Scientist: The target is the UPF0145 protein Desti_0959: MFITTQDNFADHEIVQTLGIVKGNTVRARHIGKDIMAGLRNIVGGEIVEYTKMLAEAREQSLDRMIAEARKLGADGIVAMRMVTSTAGQTAAEILAYGTAVKLRKK

The starting binder is a nanobody: QGQLVESGGGLVQPGGSLRLSCADAGSTSSNYYMAWYRQAPGKERELVARILDTGVTYYADFVKGRFTISRDNAKSTLYLQMNSLKPEDTAMYYCARREWGGELIEDYWGQGTRVTVSA

Predicted complex (target, then binder):
């Protein structure tokens, strides 16, 4: 599966547009006892637990978008974007989306 | 591009151990992540574990410390050490490589290795 933020691939021709595909990950913002006391876990201005959680959420959002594209028989995804949002005070979303396509090598 | 080739699957009793291997013959990029996924019959493929290029690891909640993902860069091989195996772990196990390189992201998959956990 080839994925780009560009509208095209340099070495492949788009021969069919299959549709918009998306994948999201929503993580609850639980303020547990350890997190509320956990400002001690800040290292050089970084909250390490959040860095790990967000990195994995990003990759899972890609996984889910790719799974939709595979169901359509796609060879690639163009115009891929990632966005984040907050759902109220309790959740964060990472969304990946793009256009699933069939490719032919030039 | 080389193929990812999984090995080390088999039949094992509950509580037993297996070590899965994935030979990765194709990548010349240093900007890639590797993962193990599994798929039981009639279920969707699910993430088991991921290792980033920095060595940072992630495990699905169901792993509960029983599995360890590791990577030997000199041998271009990914491993999954599976301990305390349960019947619920019965599935086809897939190795995957995600390359975050150049102008695109590419995903590569192996054909899988079967793990069966039964008395």
């Amino acid at each position: 599966m080839f994925i780009t933020t560009q509208d095209n691939f340099a070495d492949h021709e788009i021969v069919q547009t299959l549709g918009i595909v998306k994948g999201n990950t929503v993580r609850a913002r639980h303020i547990g006892k350890d997190i509320m006391a956990g400002l001690r876990n800040i290292v050089g201005g970084e909250i390490v637990e959040y860095t790990k959680m967000l990195a994995e959420a990003r990759e899972q959002s890609l996984d889910r978008m790719i799974a939709e594209a595979r169901k359509l028989g796609a060879d690639g995804i163009v115009a891929m974007r990632m966005v984040t949002s907050t759902a109220g005070q309790t959740a964060a979303e990472i969304l990946a989306y793009g256009t699933a396509v069939k490719l032919r090598k030039k | 591009q080389g193929q990812l080739v999984e090995s080390g699957g088999g039949l094992v009793q509950p509580g037993g151990s297996l070590r899965l291997s994935c030979a990765d013959a194709g990548s010349t990029s240093s900007n890639y992540y590797m993962a193990w996924y599994r798929q039981a019959p009639g279920k969707e493929r699910e993430l088991v574990a991921r290792i980033l290029d920095t060595g940072v690891t992630y495990y699905a909640d169901f792993v509960k410390g029983r599995f360890t993902i590791s990577r030997d860069n000199a041998k271009s091989t990914l491993y999954l050490q599976m301990n305390s195996l349960k019947p619920e772990d019965t599935a086809m196990y897939y190795c995957a490589r995600r390359e975050w390189g150049g102008e695109l992201i590419e995903d590569y998959w192996g054909q899988g290795t079967r793990v069966t956990v039964s008395a």

Where do they meet?

Colleague: Every structure and outcome here is computed, not measured. Numbering runs sequentially along each chain, without an antibody scheme. The binder's Arg50 in CDR2 and Arg98 in CDR3 form salt bridges with a target helix bearing Glu56, Glu59 and Asp63. CDR3 also meets the target's first strand at Ile3 and a loop at Phe9.

Scientist: Does the Gly101Ser candidate hold onto the target as well as the starting design?

Colleague: Yes, and it is predicted to hold better, so it becomes the baseline for further changes. Neither residue at this CDR3 position touches the target steadily, but the pose shifts, and binder Glu103 gains a backbone hydrogen bond to target Ile3. Serine may act by restricting the loop's flexibility.

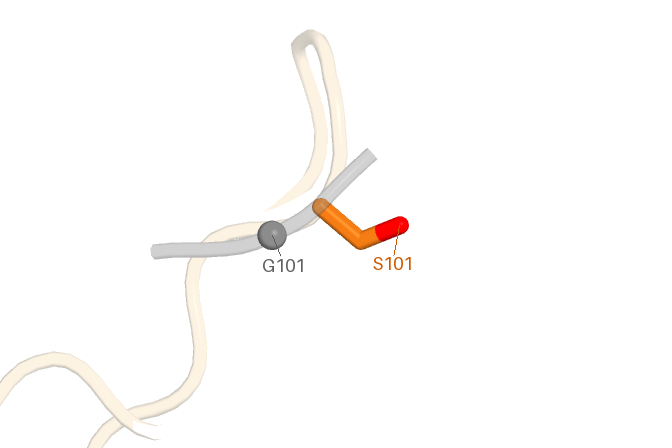
Gly101Ser, with the old binder overlaid on the new pose, old residue gray and new orange; target residues, blue in close-ups, are too distant to appear. Each close-up shows one of several predicted models, with close polar atoms joined by dashes; the text follows the consensus of the predictions, so the two can differ.

Scientist: Does Trp100Phe/Glu103Asp favour binding or disfavour it?

Colleague: The prediction disfavours it. In CDR3, Trp100 rests against target Leu62, while Glu103 contacts target Ile3, Thr4 and Phe9. The smaller replacements yield no reliable pose, and their effects cannot be separated.

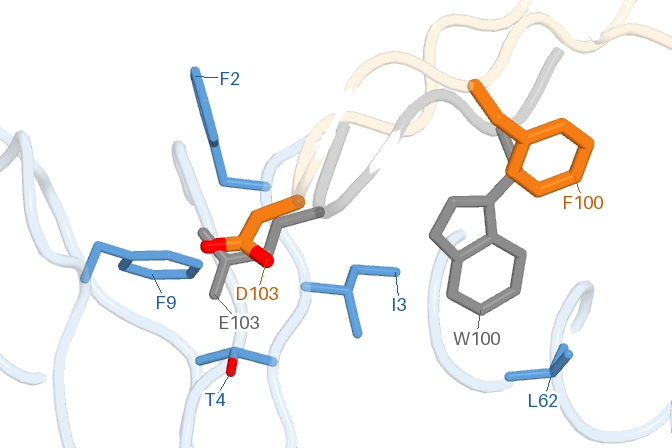
Trp100Phe/Glu103Asp with target Ile3, Thr4, Phe9 and Leu62.

Scientist: Briefly, how does Arg50Leu/Leu52Asn change binding?

Colleague: It sharply erodes predicted binding. Both original CDR2 residues lie against target Glu59, and Arg50 pairs with target Asp63. The candidate cannot be placed with confidence, plausibly because it loses a positive charge facing the acidic helix.

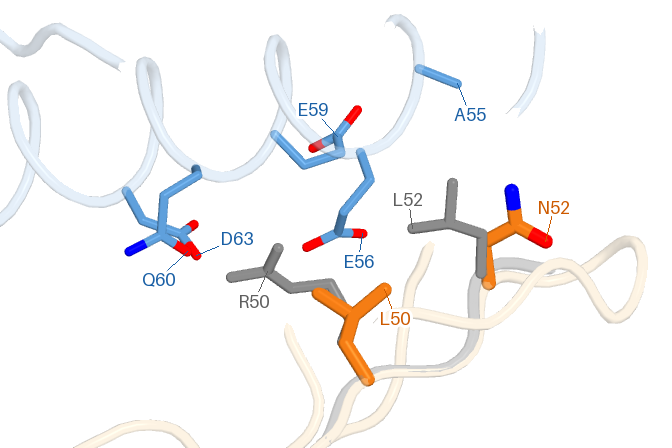
Arg50Leu/Leu52Asn overlaid on the earlier pose, with target Glu56, Glu59 and Asp63.

Scientist: Should Ile105Phe bind worse than the baseline?

Colleague: Yes, it is expected to bind far worse. Ile105 in CDR3 touches target Ile3 and shares a backbone hydrogen bond with target Met1. A rigid ring may fit poorly there, though no dependable pose shows this.

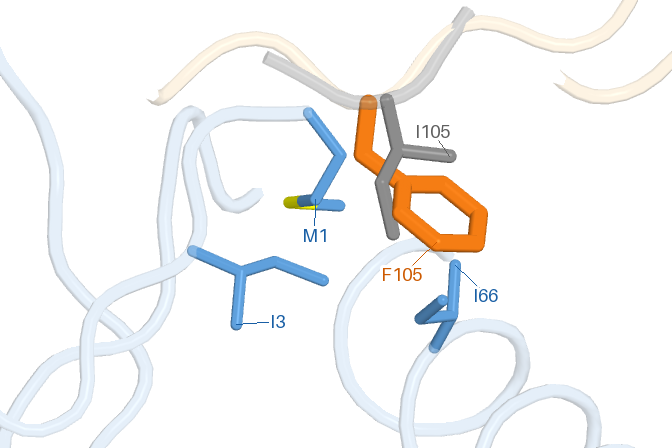
Ile105Phe with target Met1, Ile3 and Ile66.

Scientist: Which way does affinity move with Leu104Phe?

Colleague: Steeply downward, by prediction. Leu104 in CDR3 sits against target Phe2. With phenylalanine the binder's placement is uncertain, so contacts cannot explain the drop.

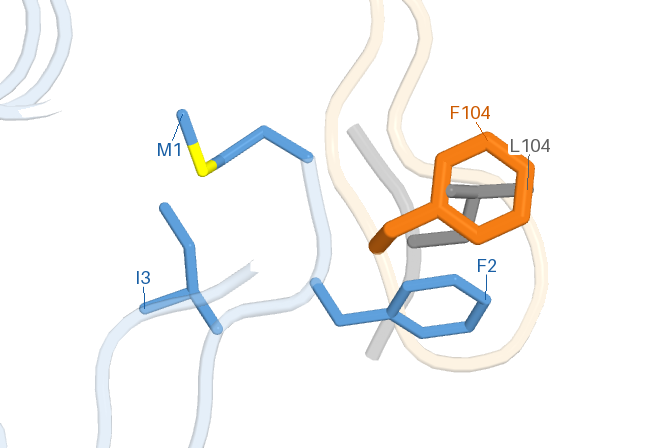
Leu104Phe overlaid on the earlier pose, with target Met1, Phe2 and Ile3.

Scientist: How would you rate Leu104Arg?

Colleague: Most likely beneficial, as modelled, and it joins the baseline. In a shifted pose, arginine keeps the contact with target Phe2, reaches Phe9 and forms a salt bridge with Asp11. Its long, charge-tipped side chain seems suited to an aromatic patch bordered by an acid.

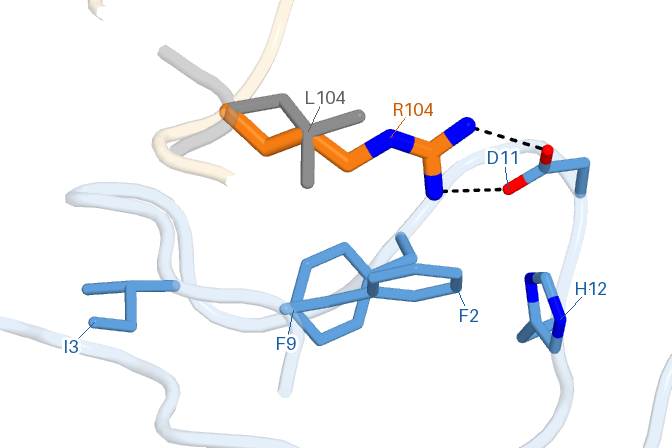
Leu104Arg, with the old binder overlaid on the new pose, beside target Phe2, Phe9 and Asp11.

Scientist: Does Tyr33Leu/Trp100Tyr still hold on as well?

Colleague: Yes, better in the prediction, and both changes carry forward. In CDR1, Leu33 still touches target Glu59 but loses tyrosine's hydrogen bond to Arg58. Binder Tyr100 keeps tryptophan's packing and hydrogen bond with target Glu59, while leaving Arg58 and Leu62. These losses don't explain the gain, and neither change can be credited alone.

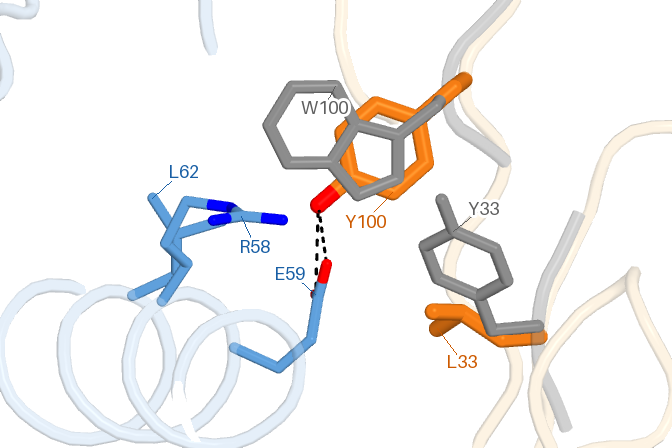
Tyr33Leu/Trp100Tyr with target Arg58, Glu59 and Leu62.

Scientist: Is binding favoured or disfavoured by Arg104Trp/Ile105Met?

Colleague: Disfavoured, as computed. Methionine preserves isoleucine's contacts with target Ile3. Tryptophan covers target Phe2, Phe9 and Asp11 but cannot form the salt bridge, a plausible cost that this pair does not isolate.

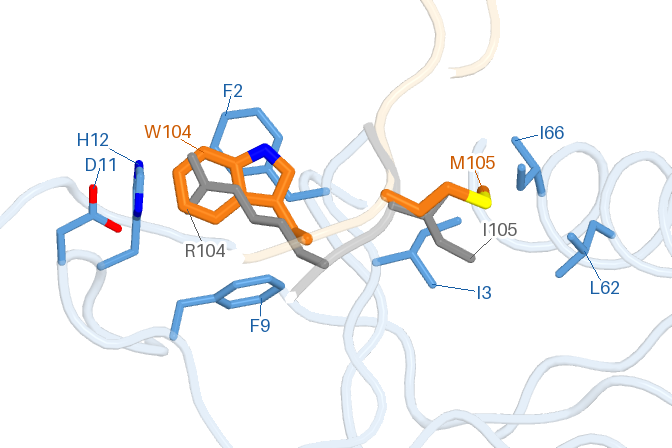
Arg104Trp/Ile105Met with target Phe2, Ile3, Phe9 and Asp11.

Scientist: What does Glu106Ala do?

Colleague: It leaves predicted binding about as is, and the baseline stands. Either residue at this CDR3 position touches target Phe2, suggesting the acidic group adds little.

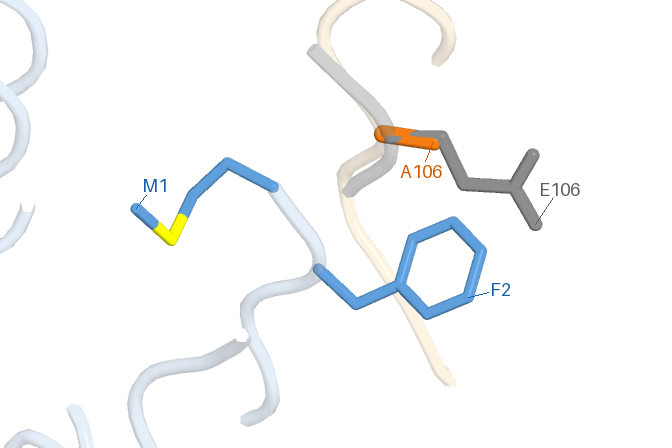
Glu106Ala with target Met1 and Phe2.

Scientist: In deciding what to keep, should we expect Asp107Glu to bind worse?

Colleague: No, its expected binding is about the same, so aspartate stays. This CDR3 position loses contact with target Ile66 but retains its backbone hydrogen bond to Met1, which may matter more.

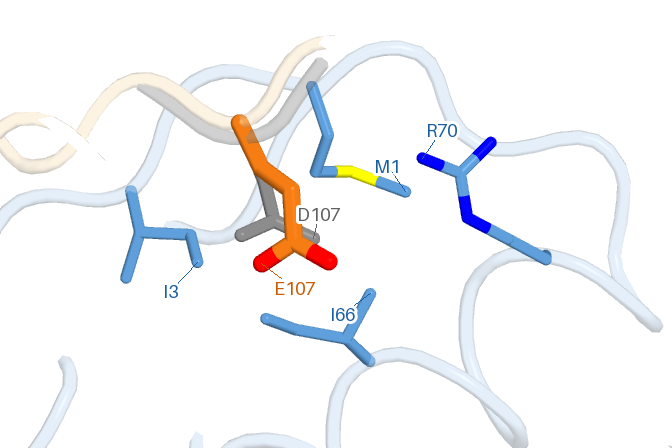
Asp107Glu with target Met1, Ile66 and Arg70.

Scientist: Where does affinity go with Arg98Tyr/Arg104Ile?

Colleague: Predicted affinity falls a long way, and no trustworthy pose emerges. Binder Arg98 pairs with target Glu59 and Asp63, and binder Arg104 with target Asp11. Neutral replacements cannot make those salt bridges, which probably explains the fall.

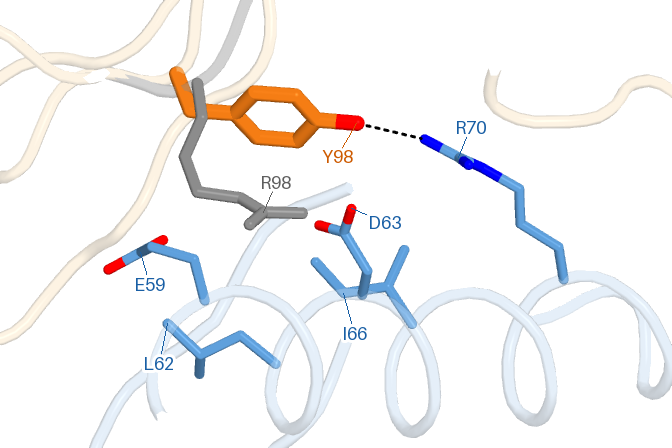
Arg98Tyr with target Glu59, Leu62 and Asp63.

Scientist: How does Leu52Ser/Asp107Asn rate?

Colleague: Beneficial, the prediction suggests, and both enter the baseline. Binder Leu52 only grazes target Ala55, and serine has no lasting contact. Binder Asn107 leaves target Ile66 but keeps the backbone pairing with Met1 and adds a hydrogen bond to that residue's backbone. Its amide can donate where aspartate cannot, which may help, though either change could be responsible.

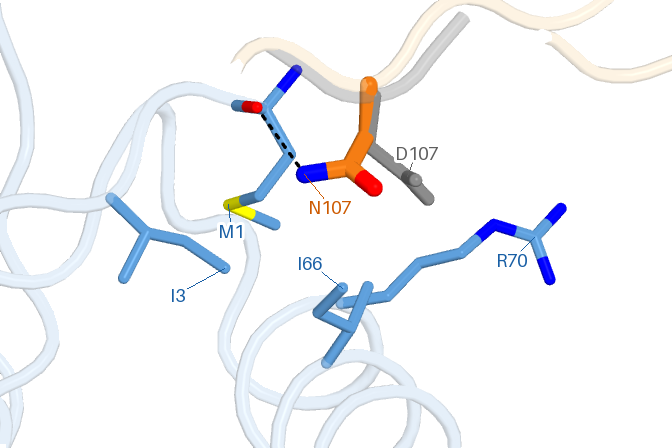
Asp107Asn with target Met1, Ile3 and Ile66.

Scientist: Does Leu33Asn/Glu106Ser hold the target as well as before?

Colleague: Yes, about as well by prediction, so the baseline is unchanged. Binder position 33 trades packing against target Glu59 for a hydrogen bond to it, perhaps an even exchange, while Ser106 still touches target Phe2.

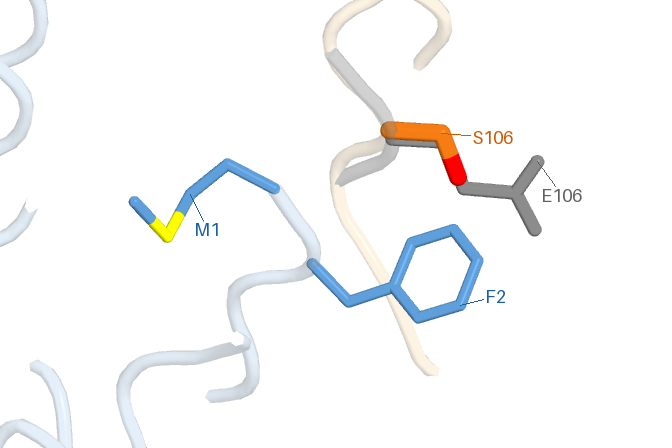
Glu106Ser with target Met1 and Phe2.

Scientist: Does Arg104Leu work for binding or against it?

Colleague: Strongly against it, as modelled. Leucine keeps target Phe2 but loses Phe9 and the Asp11 salt bridge, and contacts elsewhere rearrange. This single change supports the inference that arginine's charge and reach matter here.

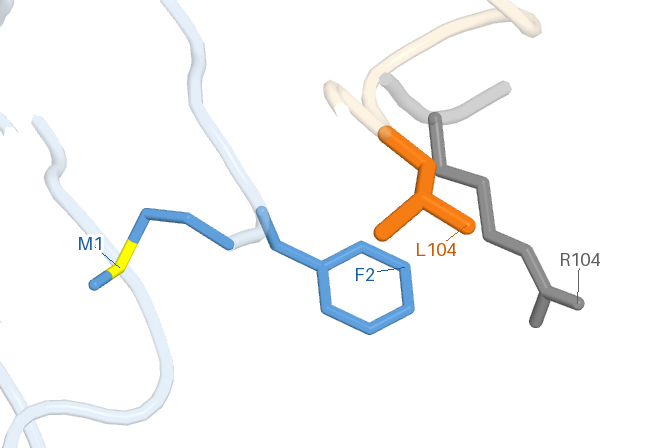
Arg104Leu, with the old binder overlaid on the new pose, beside target Met1 and Phe2.

Scientist: How does Arg98Ile alter binding?

Colleague: It severely erodes computed binding, leaving no convincing pose. Besides its salt bridges, binder Arg98 hydrogen-bonds to target Glu59's backbone and lies against Leu62. Short, uncharged isoleucine presumably cannot sustain that network.

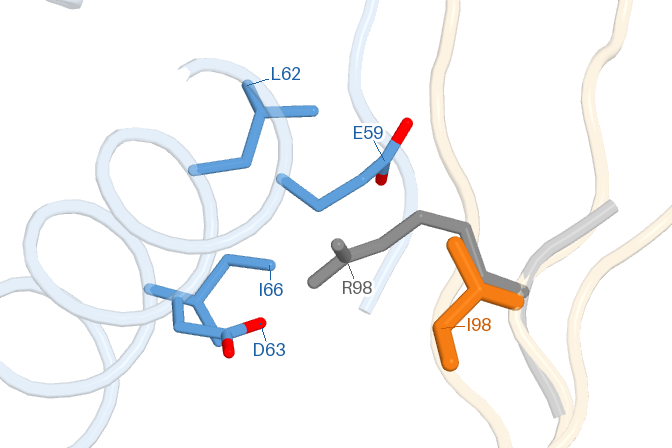
Arg98Ile overlaid on the earlier pose, with target Glu59, Leu62 and Asp63.

Scientist: Should the Glu103Asn candidate bind worse than the baseline?

Colleague: No, it is predicted to bind about the same, and glutamate stays. Both make a backbone hydrogen bond to target Thr4 and a hydrogen bond to Gln6, so the charge seems dispensable.

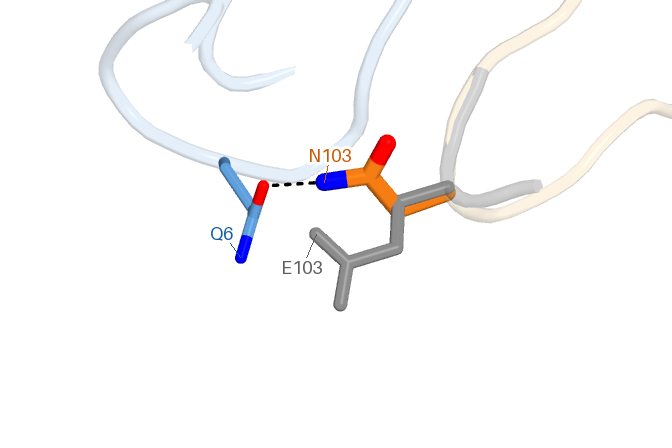
Glu103Asn with target Gln6.

Scientist: In which direction does Arg50Tyr/Asn107Ser move affinity?

Colleague: Far downward, in the prediction. Binder Tyr50 touches target Glu56 but lacks arginine's salt bridges to Glu56 and Asp63. Binder Ser107 retains the backbone pairing with target Met1 without asparagine's extra hydrogen bond. Both losses may contribute.

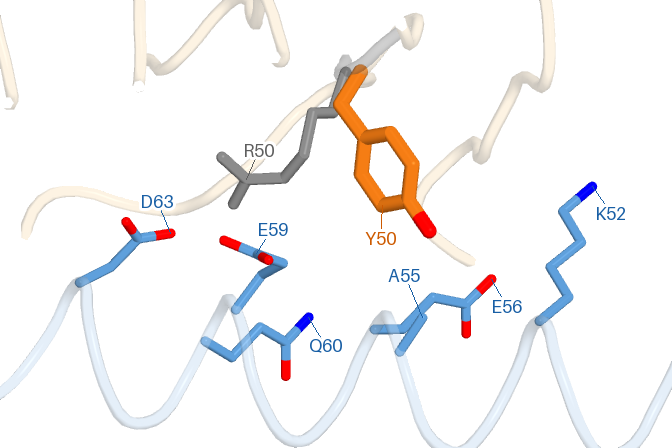
Arg50Tyr with target Glu56, Glu59 and Asp63.

Scientist: Which design is best overall?

Colleague: The one carrying Tyr33Leu/Leu52Ser/Trp100Tyr/Gly101Ser/Leu104Arg/Asp107Asn. Its interface is confidently modelled, and it is predicted to bind far better than the start.

Its sequence is: QGQLVESGGGLVQPGGSLRLSCADAGSTSSNYLMAWYRQAPGKERELVARISDTGVTYYADFVKGRFTISRDNAKSTLYLQMNSLKPEDTAMYYCARREYSGERIENYWGQGTRVTVSA

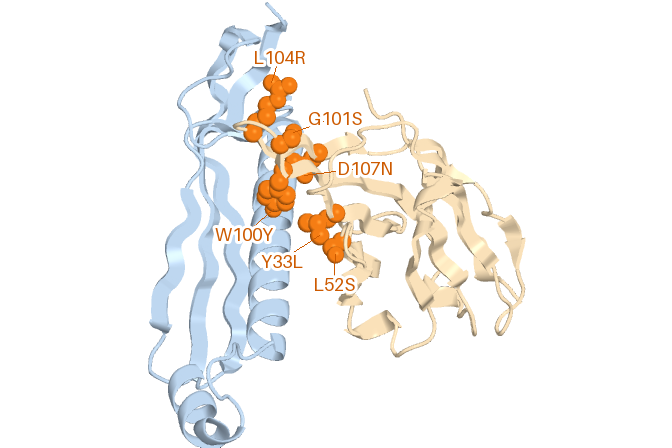
The final complex, target pale blue and binder pale orange, with side chains that differ from the start as orange spheres.

Scientist: So what does this target want from a binder?

Colleague: The predictions favour arginines facing its acids: binder Arg50 at target Glu56 and Asp63, Arg98 at target Glu59 and Asp63, and Arg104 across target Phe2 and Phe9 to Asp11. Single changes support positions 98 and 104, while the evidence for 50 comes from pairs.

They also favour a CDR3 backbone that pairs with the target's first strand, binder Ile105 with target Ile3 and binder Asn107 with target Met1, along with serine over glycine at binder position 101. Binder Leu33 and Tyr100 together suit target Glu59. Binder position 103 tolerates asparagine, and 106 tolerates small neutral residues.

The predictions discourage neutral replacements for those arginines, even large aromatic ones, as well as phenylalanine at binder position 105 and the combination Trp100Phe/Glu103Asp.